The target is a bacterial DUF192 domain-containing protein, possibly just one domain of it.

Target sequence: MAWLTREGQVLASAEVAQTRAERRRGLLGRSDLEGVFVLKAKSLHTVGMKFAIDVAFCNAEGTVLRVLTVAPNRVTLPVLAAKSAIEAPAGAFRLWGVVPGDRLEVR

The binder is a 120-residue nanobody (VHH), which starts as: DVQLVESGGGLVQPGGSLRLSCAASGFTISGTIMGWFRQAPGKEREFIGSINANDGDAFYAVSEKGRFTISRDNSKNTLYLQMNSLRPEDTAVYYCAAFLSDSSRFRLYWGQGTLVTVSS

The two are predicted to dock like this:
């Protein structure tokens, strides 16, 4: 089990996609999200999903490049500098006060 | 069971004030990140602000700066939203949200919402 942290503070449990199949499937088939889901991606889609999510796109150092809320059945524009995407329950990044420039770690 | 129940919504005239309450049960709010959102008809749910679990500092969306105040009363396990100088644009369903972060549970919980109507 991995953890999403900011400045040493745990924000949530983290599930990290390990395989190409896991990255492709993402959250499809789920009815809810506990914690966050982390994958290598520059863009995401929510086609076929039943709930909205928050997404943070991060560079290789874990710096947040963009935060957005994505409704079901949408596709995001690519974030060219991103090396990872962190998917969270809709509203979570705003509740945590996560903004572009923040440094996040998965450990 | 975790439950959030908003109350205090209603009809108010432009320029008026309203205080919303969010009664929490099943957890202690003093250790929990909580906040307020709203959703106007036909619009996406909009963040208003949140309160830090540890020190109680509040963070607000830029658009709501100065008119809205978030506070809590730990003895009543209740989160508040004080809204002043209300405008017709503030008409929405207001939702309380809590993110529980313990060893077995990392979930965002929502209340059912309370309707605020600002008539003009």
């Amino acid at each position: 089990m991995a953890w999403l942290t900011r400045e040493g503070q745990v924000l949530a449990s983290a599930e990290v996609a390990q395989t190409r199949a896991e990255r492709r499937r993402g959250l499809l088939g789920r009815s809810d999200l506990e914690g966050v889901f982390v994958l290598k991606a520059k863009s995401l889609h929510t086609v076929g999903m039943k709930f909205a999510i928050d997404v943070a796109f991060c560079n290789a150092e874990g710096t947040v490049l963009r935060v957005l809320t994505v409704a079901p059945n949408r596709v995001t524009l690519p974030v060219l500098a991103a090396k990872s995407a962190i998917e969270a329950p809709a509203g979570a990044f705003r509740l945590w006060g996560v903004v572009p420039g923040d440094r996040l770690e998965v450990r | 069971d975790v439950q959030l129940v908003e109350s205090g919504g209603g009809l108010v005239q432009p320029g008026g004030s309203l205080r919303l309450s969010c009664a929490a049960s099943g957890f202690t709010i003093s250790g929990t990140i909580m906040g307020w959102f709203r959703q106007a008809p036909g619009k996406e749910r909009e963040f208003i602000g949140s309160i830090n679990a540890n020190d109680g500092d509040a963070f607000y969306a830029v658009s709501e700066k100065g008119r809205f105040t978030i506070s809590r009363d730990n003895s009543k396990n209740t989160l508040y939203l004080q809204m002043n100088s209300l405008r017709p644009e503030d008409t929405a369903v207001y939702y309380c949200a809590a993110f529980l972060s313990d060893s077995s549970r990392f979930r965002l919980y929502w209340g059912q919402g309370t309707l605020v109507t600002v008539s003009s």

The site on the target combines strand residues (including R6, Q9 and L11 to S13), loops (including D32 to G35 and P89 to G91) and helical residues A92, R94, L95 and W96. Numbering is sequential along each chain and follows no antibody scheme.

All structures and outcomes here are computed predictions, and real binding may differ. Each round compares one binder mutation with the reference, the best design so far.

## Round 1

Is predicted binding diminished by G35W, in the binder's CDR1?

Result: Yes, diminished. The largest side chain replaces glycine, but neither version has a reliable pose, so contacts cannot explain the loss.

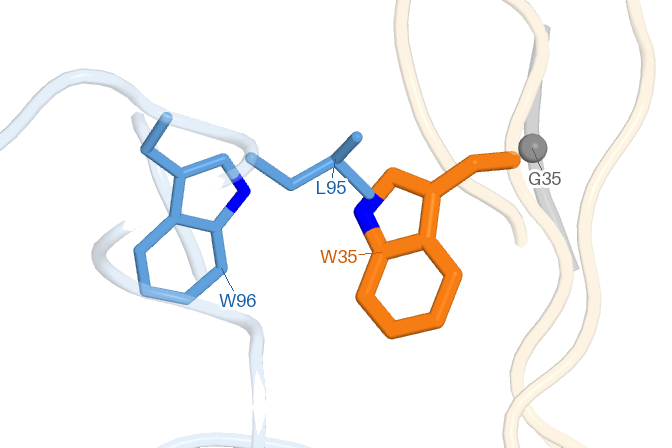
G35W near target L95 and W96, with the old binder laid onto the new pose (old residue gray, new orange, target blue). In every panel, a dashed line is a polar contact in that particular model; the description keeps to bonds found in a majority of the models.

## Round 2

Does L108I, in CDR3, damage modelled binding?

Result: It does; predicted binding suffers. Isoleucine is similarly hydrophobic but branches closer to the backbone. With both poses uncertain, the cause stays open.

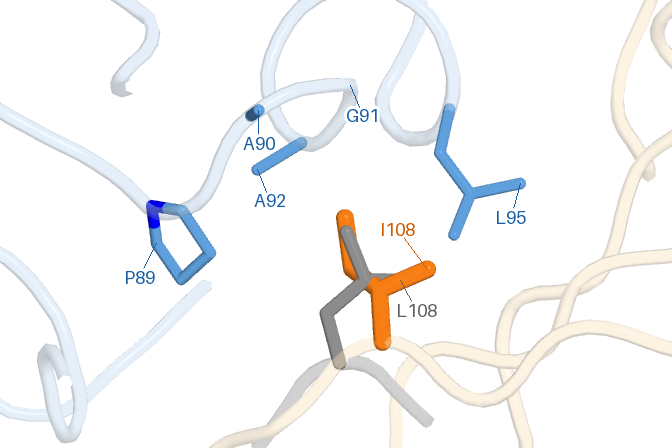
L108I beside target P89, G91 and A92.

## Round 3

Is R107S, in CDR3, a help, a hindrance or neither for predicted binding?

Result: A hindrance. A long, positive side chain gives way to a short, neutral one. Charge or reach may matter, though neither design docks convincingly.

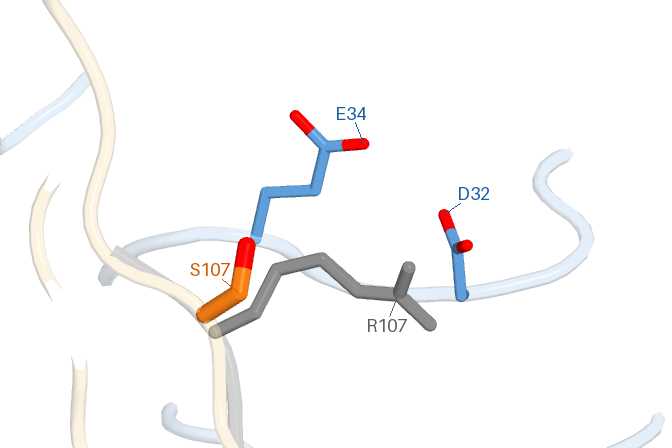
R107S beside target D32 and E34.

## Round 4

Should you expect S50M, in CDR2, to leave binding intact or change it?

Result: Change it, for the worse, in the prediction. Methionine adds bulk and removes a hydroxyl, but no dependable pose shows which matters.

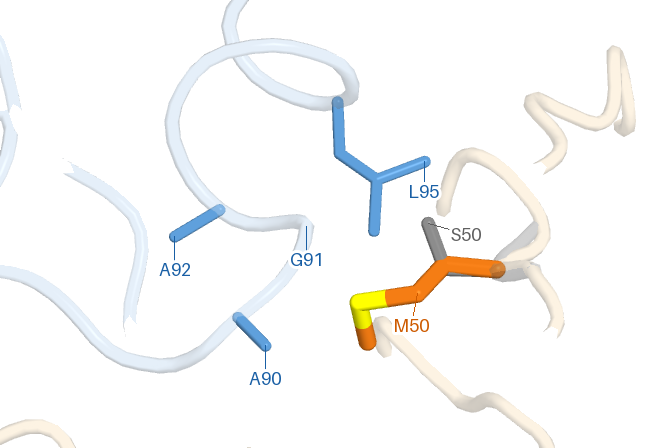
S50M near target A92 and L95, with the old binder laid onto the new pose.

## Round 5

Is computed binding diminished in the CDR3 variant R107D?

Result: Yes, diminished. Reversing the charge hurts, as removing it does, which suggests that arginine is useful here. The poses remain uncertain, and the starting design is still the reference.

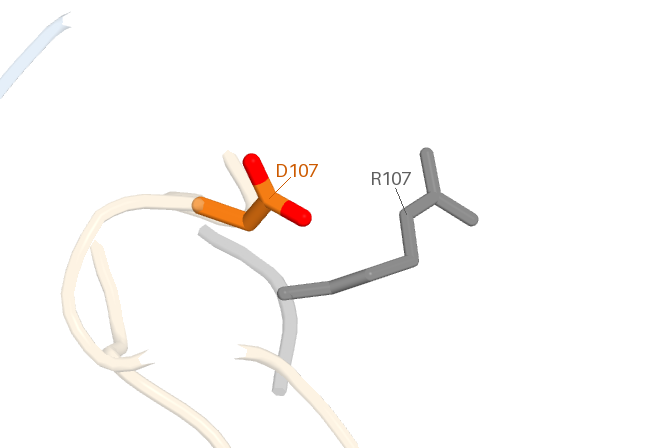
R107D, with the old binder laid onto the new pose and no target residue close enough to draw.

## Round 6

Does F106Q, in CDR3, damage predicted binding?

Result: It doesn't; predicted binding improves greatly, and this variant becomes the reference. With phenylalanine the binder has no reliable placement, and with glutamine it gains one. Q106 rests against target A12, S13 and E34, hydrogen-bonds to the side chain and backbone of S13, and makes a backbone-to-backbone hydrogen bond with target G35. This polar spot probably suits an amide, which offers hydrogen bonds that a phenyl ring cannot.

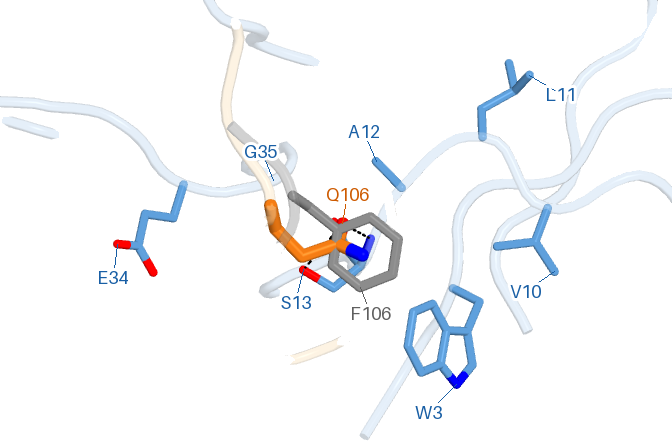
F106Q among target A12, S13, E34 and G35.

## Round 7

What is your verdict on F59A, in CDR2: a help, a hindrance or neither for modelled binding?

Result: Neither, really. F59 lies against target G97, while alanine makes no lasting contact, so that interaction seems to contribute little. The reference keeps F59.

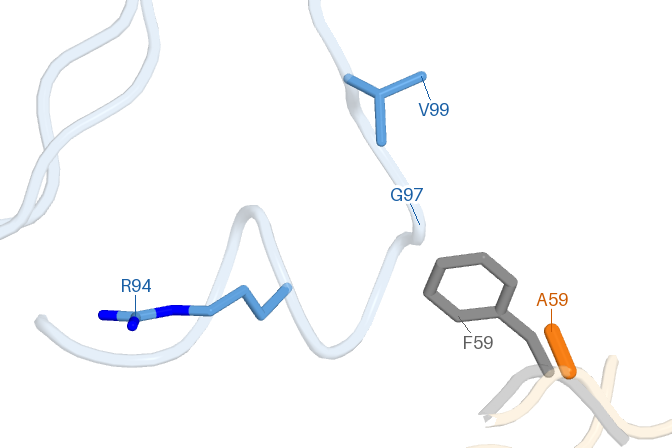
F59A near target R94, G97 and V99.

## Round 8

Should you expect F99R, in CDR3, to preserve binding or change it?

Result: Change it, with a far worse prediction. F99 sits against target A12 and W96, and with arginine the pose becomes unreliable. A charged group probably fits poorly on this nonpolar patch.

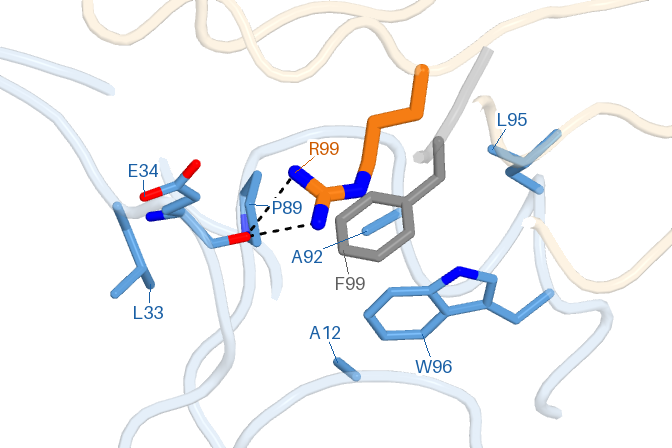
F99R among target A12, P89 and W96.

## Round 9

Is predicted binding diminished in the CDR2 variant F59H?

Result: No, it is essentially undiminished. Histidine meets target G97 just as phenylalanine does. Together with the alanine result, this suggests a tolerant position. The reference is unchanged.

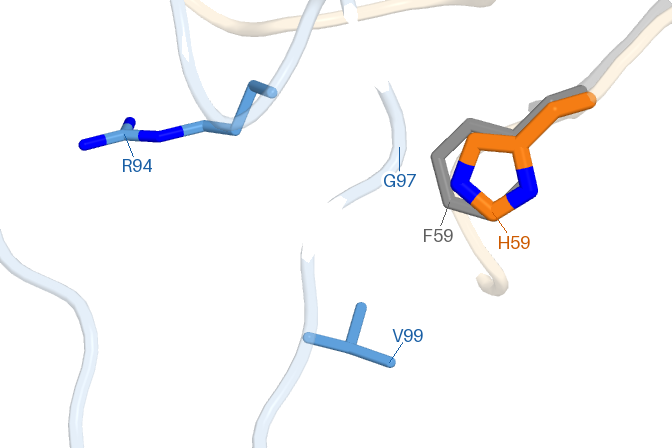
F59H near target R94, G97 and V99.

## Round 10

Does F99L, in CDR3, damage computed binding?

Result: It does; computed binding suffers badly. Replacing the ring that meets target A12 and W96 leaves no trustworthy pose. Leucine is also nonpolar, so hydrophobicity alone appears insufficient.

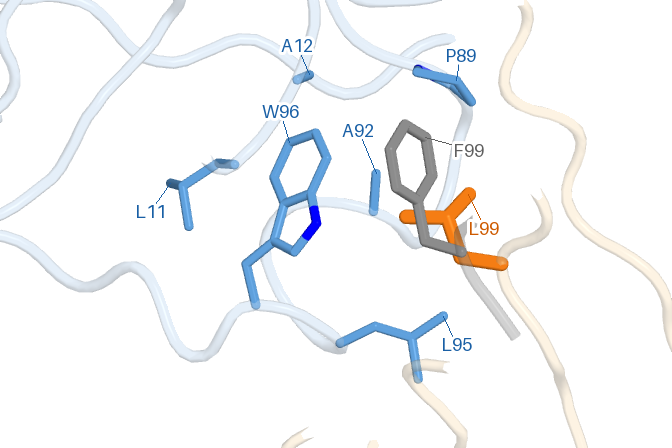
F99L among target A12, L95 and W96.

## Round 11

Is R107L, in CDR3, a help, a hindrance or neither for predicted binding?

Result: A major hindrance. In the reference, R107 forms salt bridges with target D32 and E34 and lies along E34. Leucine cannot pair with these acids, and the placement becomes uncertain. Loss of positive charge could explain the serine and aspartate results too.

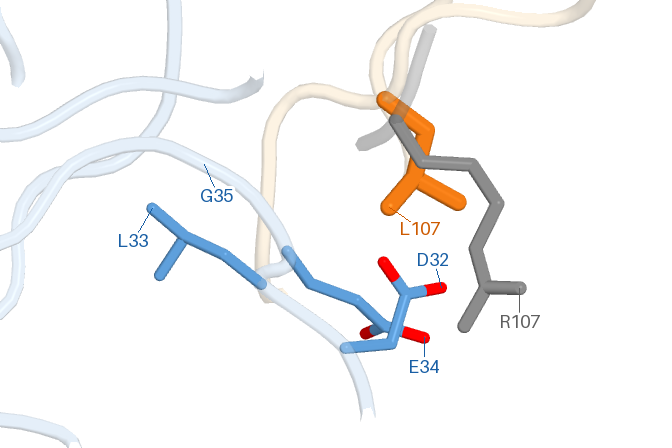
R107L near target D32 and E34, with the variant laid onto the reference pose.

## Round 12

Should you expect G35F, in the binder's CDR1, to leave binding intact or change it?

Result: Change it, sharply for the worse in the model. Binder G35 only grazes target L95, and phenylalanine there yields no convincing pose. There may simply be no room for a ring.

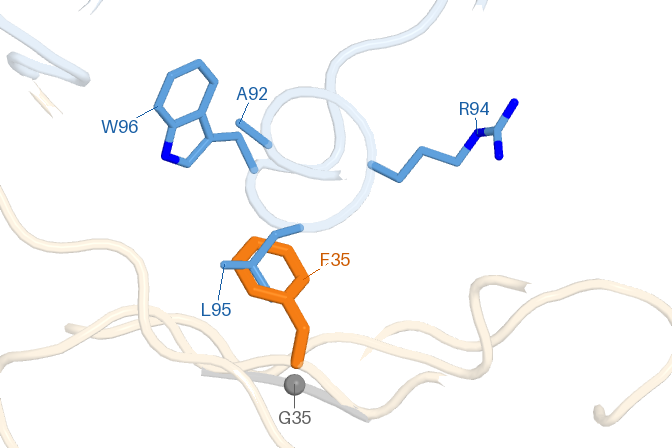
G35F near target L95 and W96, with the variant laid onto the reference pose.

## Round 13

Is modelled binding diminished in the CDR1 variant I33Y?

Result: No; it is enhanced, and I33Y joins F106Q in the reference. I33 touches target L95 and W96. Tyrosine keeps both contacts, reaches target L11 and hydrogen-bonds to target R6, while binder N54 gains contact with target Q9. The benefit plausibly comes from a ring that covers more nonpolar surface and carries a hydroxyl to a polar neighbor.

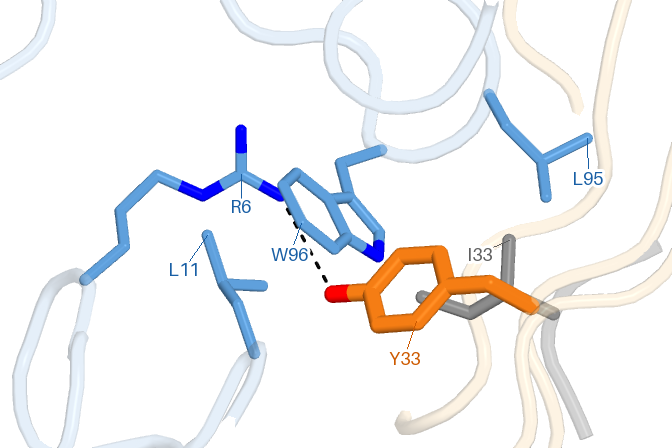
I33Y among target R6, L11, L95 and W96.

## Round 14

Does Y33H, at the same CDR1 position, damage predicted binding?

Result: It does; predicted binding suffers. Histidine retains target L95 and W96 but loses L11 and the hydrogen bond to R6, presumably because it is too short. Y33 stays.

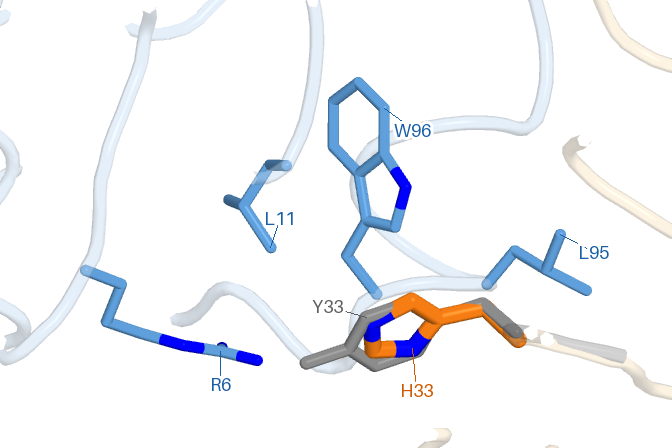
Y33H among target R6, L11, L95 and W96.

## Round 15

What is your verdict on F99V, in CDR3: a help, a hindrance or neither for computed binding?

Result: A large hindrance. F99 contacts target A12, P89 and W96 in this reference, whereas valine meets L95 and W96. Elsewhere, binder F37 and A97 pick up target L95, and binder L108 picks up target A92. These additions apparently cannot make up for the missing ring.

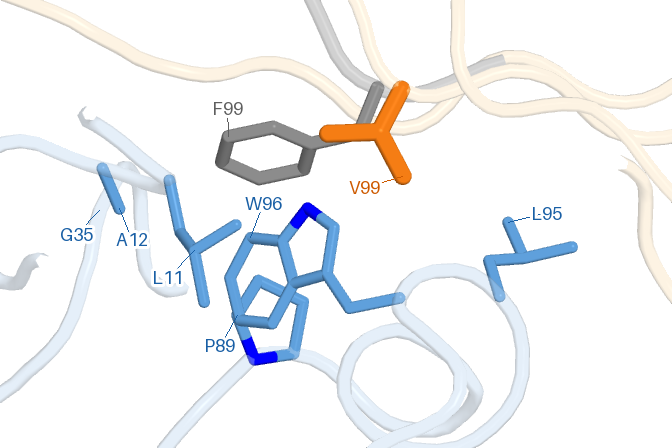
F99V among target A12, P89, L95 and W96.

## Round 16

With Y33 in the binder, should you expect the CDR3 mutation F99L to leave binding intact or change it?

Result: Change it, again with a far worse prediction. Phenylalanine's fit against target A12, P89 and W96 gives way to an uncertain pose. Every replacement tried here does badly, suggesting a need for the broad, flat ring.

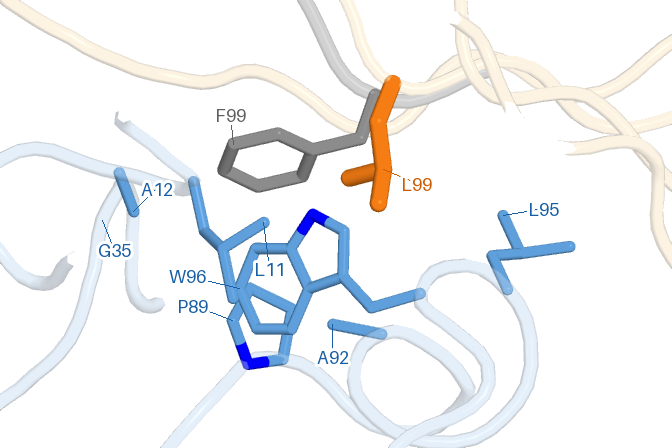
F99L among target A12, P89 and W96.

## Round 17

Is predicted binding diminished by G35R, in the binder's CDR1?

Result: Yes, greatly diminished. Glycine lightly brushes target L95, and the arginine variant cannot be placed reliably. Since tryptophan and phenylalanine also hurt, bulk is a likelier common cause than charge.

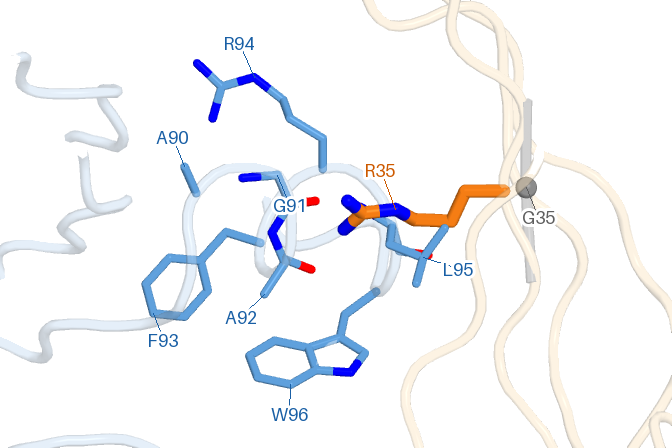
G35R near target R94, L95 and W96, with the variant laid onto the reference pose.

## Round 18

Does L100V, in CDR3, damage modelled binding?

Result: It doesn't; modelled binding improves, and L100V enters the reference. Neither leucine nor valine touches the target consistently, and binder Q106 loses its hydrogen bond to the side chain of target S13. The contacts do not explain the gain, though an effect on loop shape is possible.

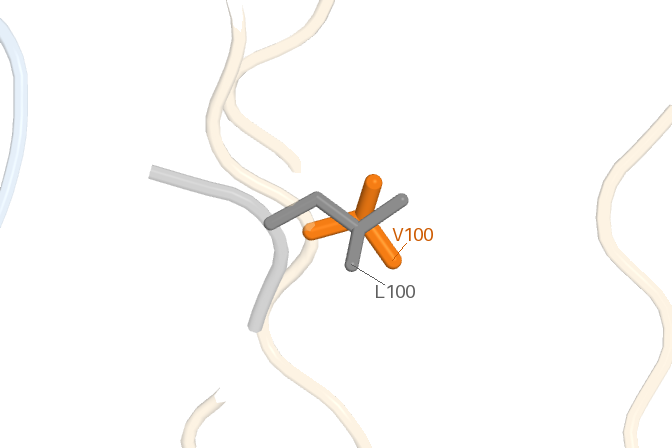
L100V, with no target residue close enough to draw.

## The best design overall

The best design carries I33Y, L100V and F106Q. It has a confidently modelled interface and is predicted to bind far better than the start.

Final sequence: DVQLVESGGGLVQPGGSLRLSCAASGFTISGTYMGWFRQAPGKEREFIGSINANDGDAFYAVSEKGRFTISRDNSKNTLYLQMNSLRPEDTAVYYCAAFVSDSSRQRLYWGQGTLVTVSS

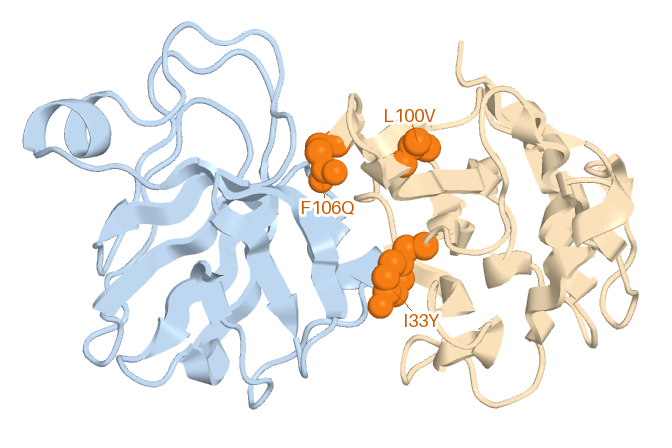
The final complex, with the target pale blue, the binder pale orange and the side chains changed by I33Y, L100V and F106Q as orange spheres.

## What this target wants

The predictions favor aromatic side chains on the target's nonpolar patch: binder F99 against A12 and W96, and binder Y33 across L11, L95 and W96, with a hydrogen bond to R6. Beside that patch they favor polar partners, with binder Q106 bonding to the backbone of target S13 and G35, and a positive R107 facing target D32 and E34.

Binder L108, against target P89, G91 and A92, is preferred to isoleucine, and binder S50, bonded to the backbone of target L95, to methionine, though both comparisons come from uncertain poses. Binder N54 hydrogen-bonds to target Q9, and framework residues F37 and F47 meet target R94, but no round tests these positions. Valine is preferred to leucine at binder position 100, perhaps indirectly, while position 59 accepts alanine or histidine.

In the binder, the predictions argue against bulk at 35, histidine at 33, phenylalanine at 106, and giving up either the ring at 99 or the positive charge at 107.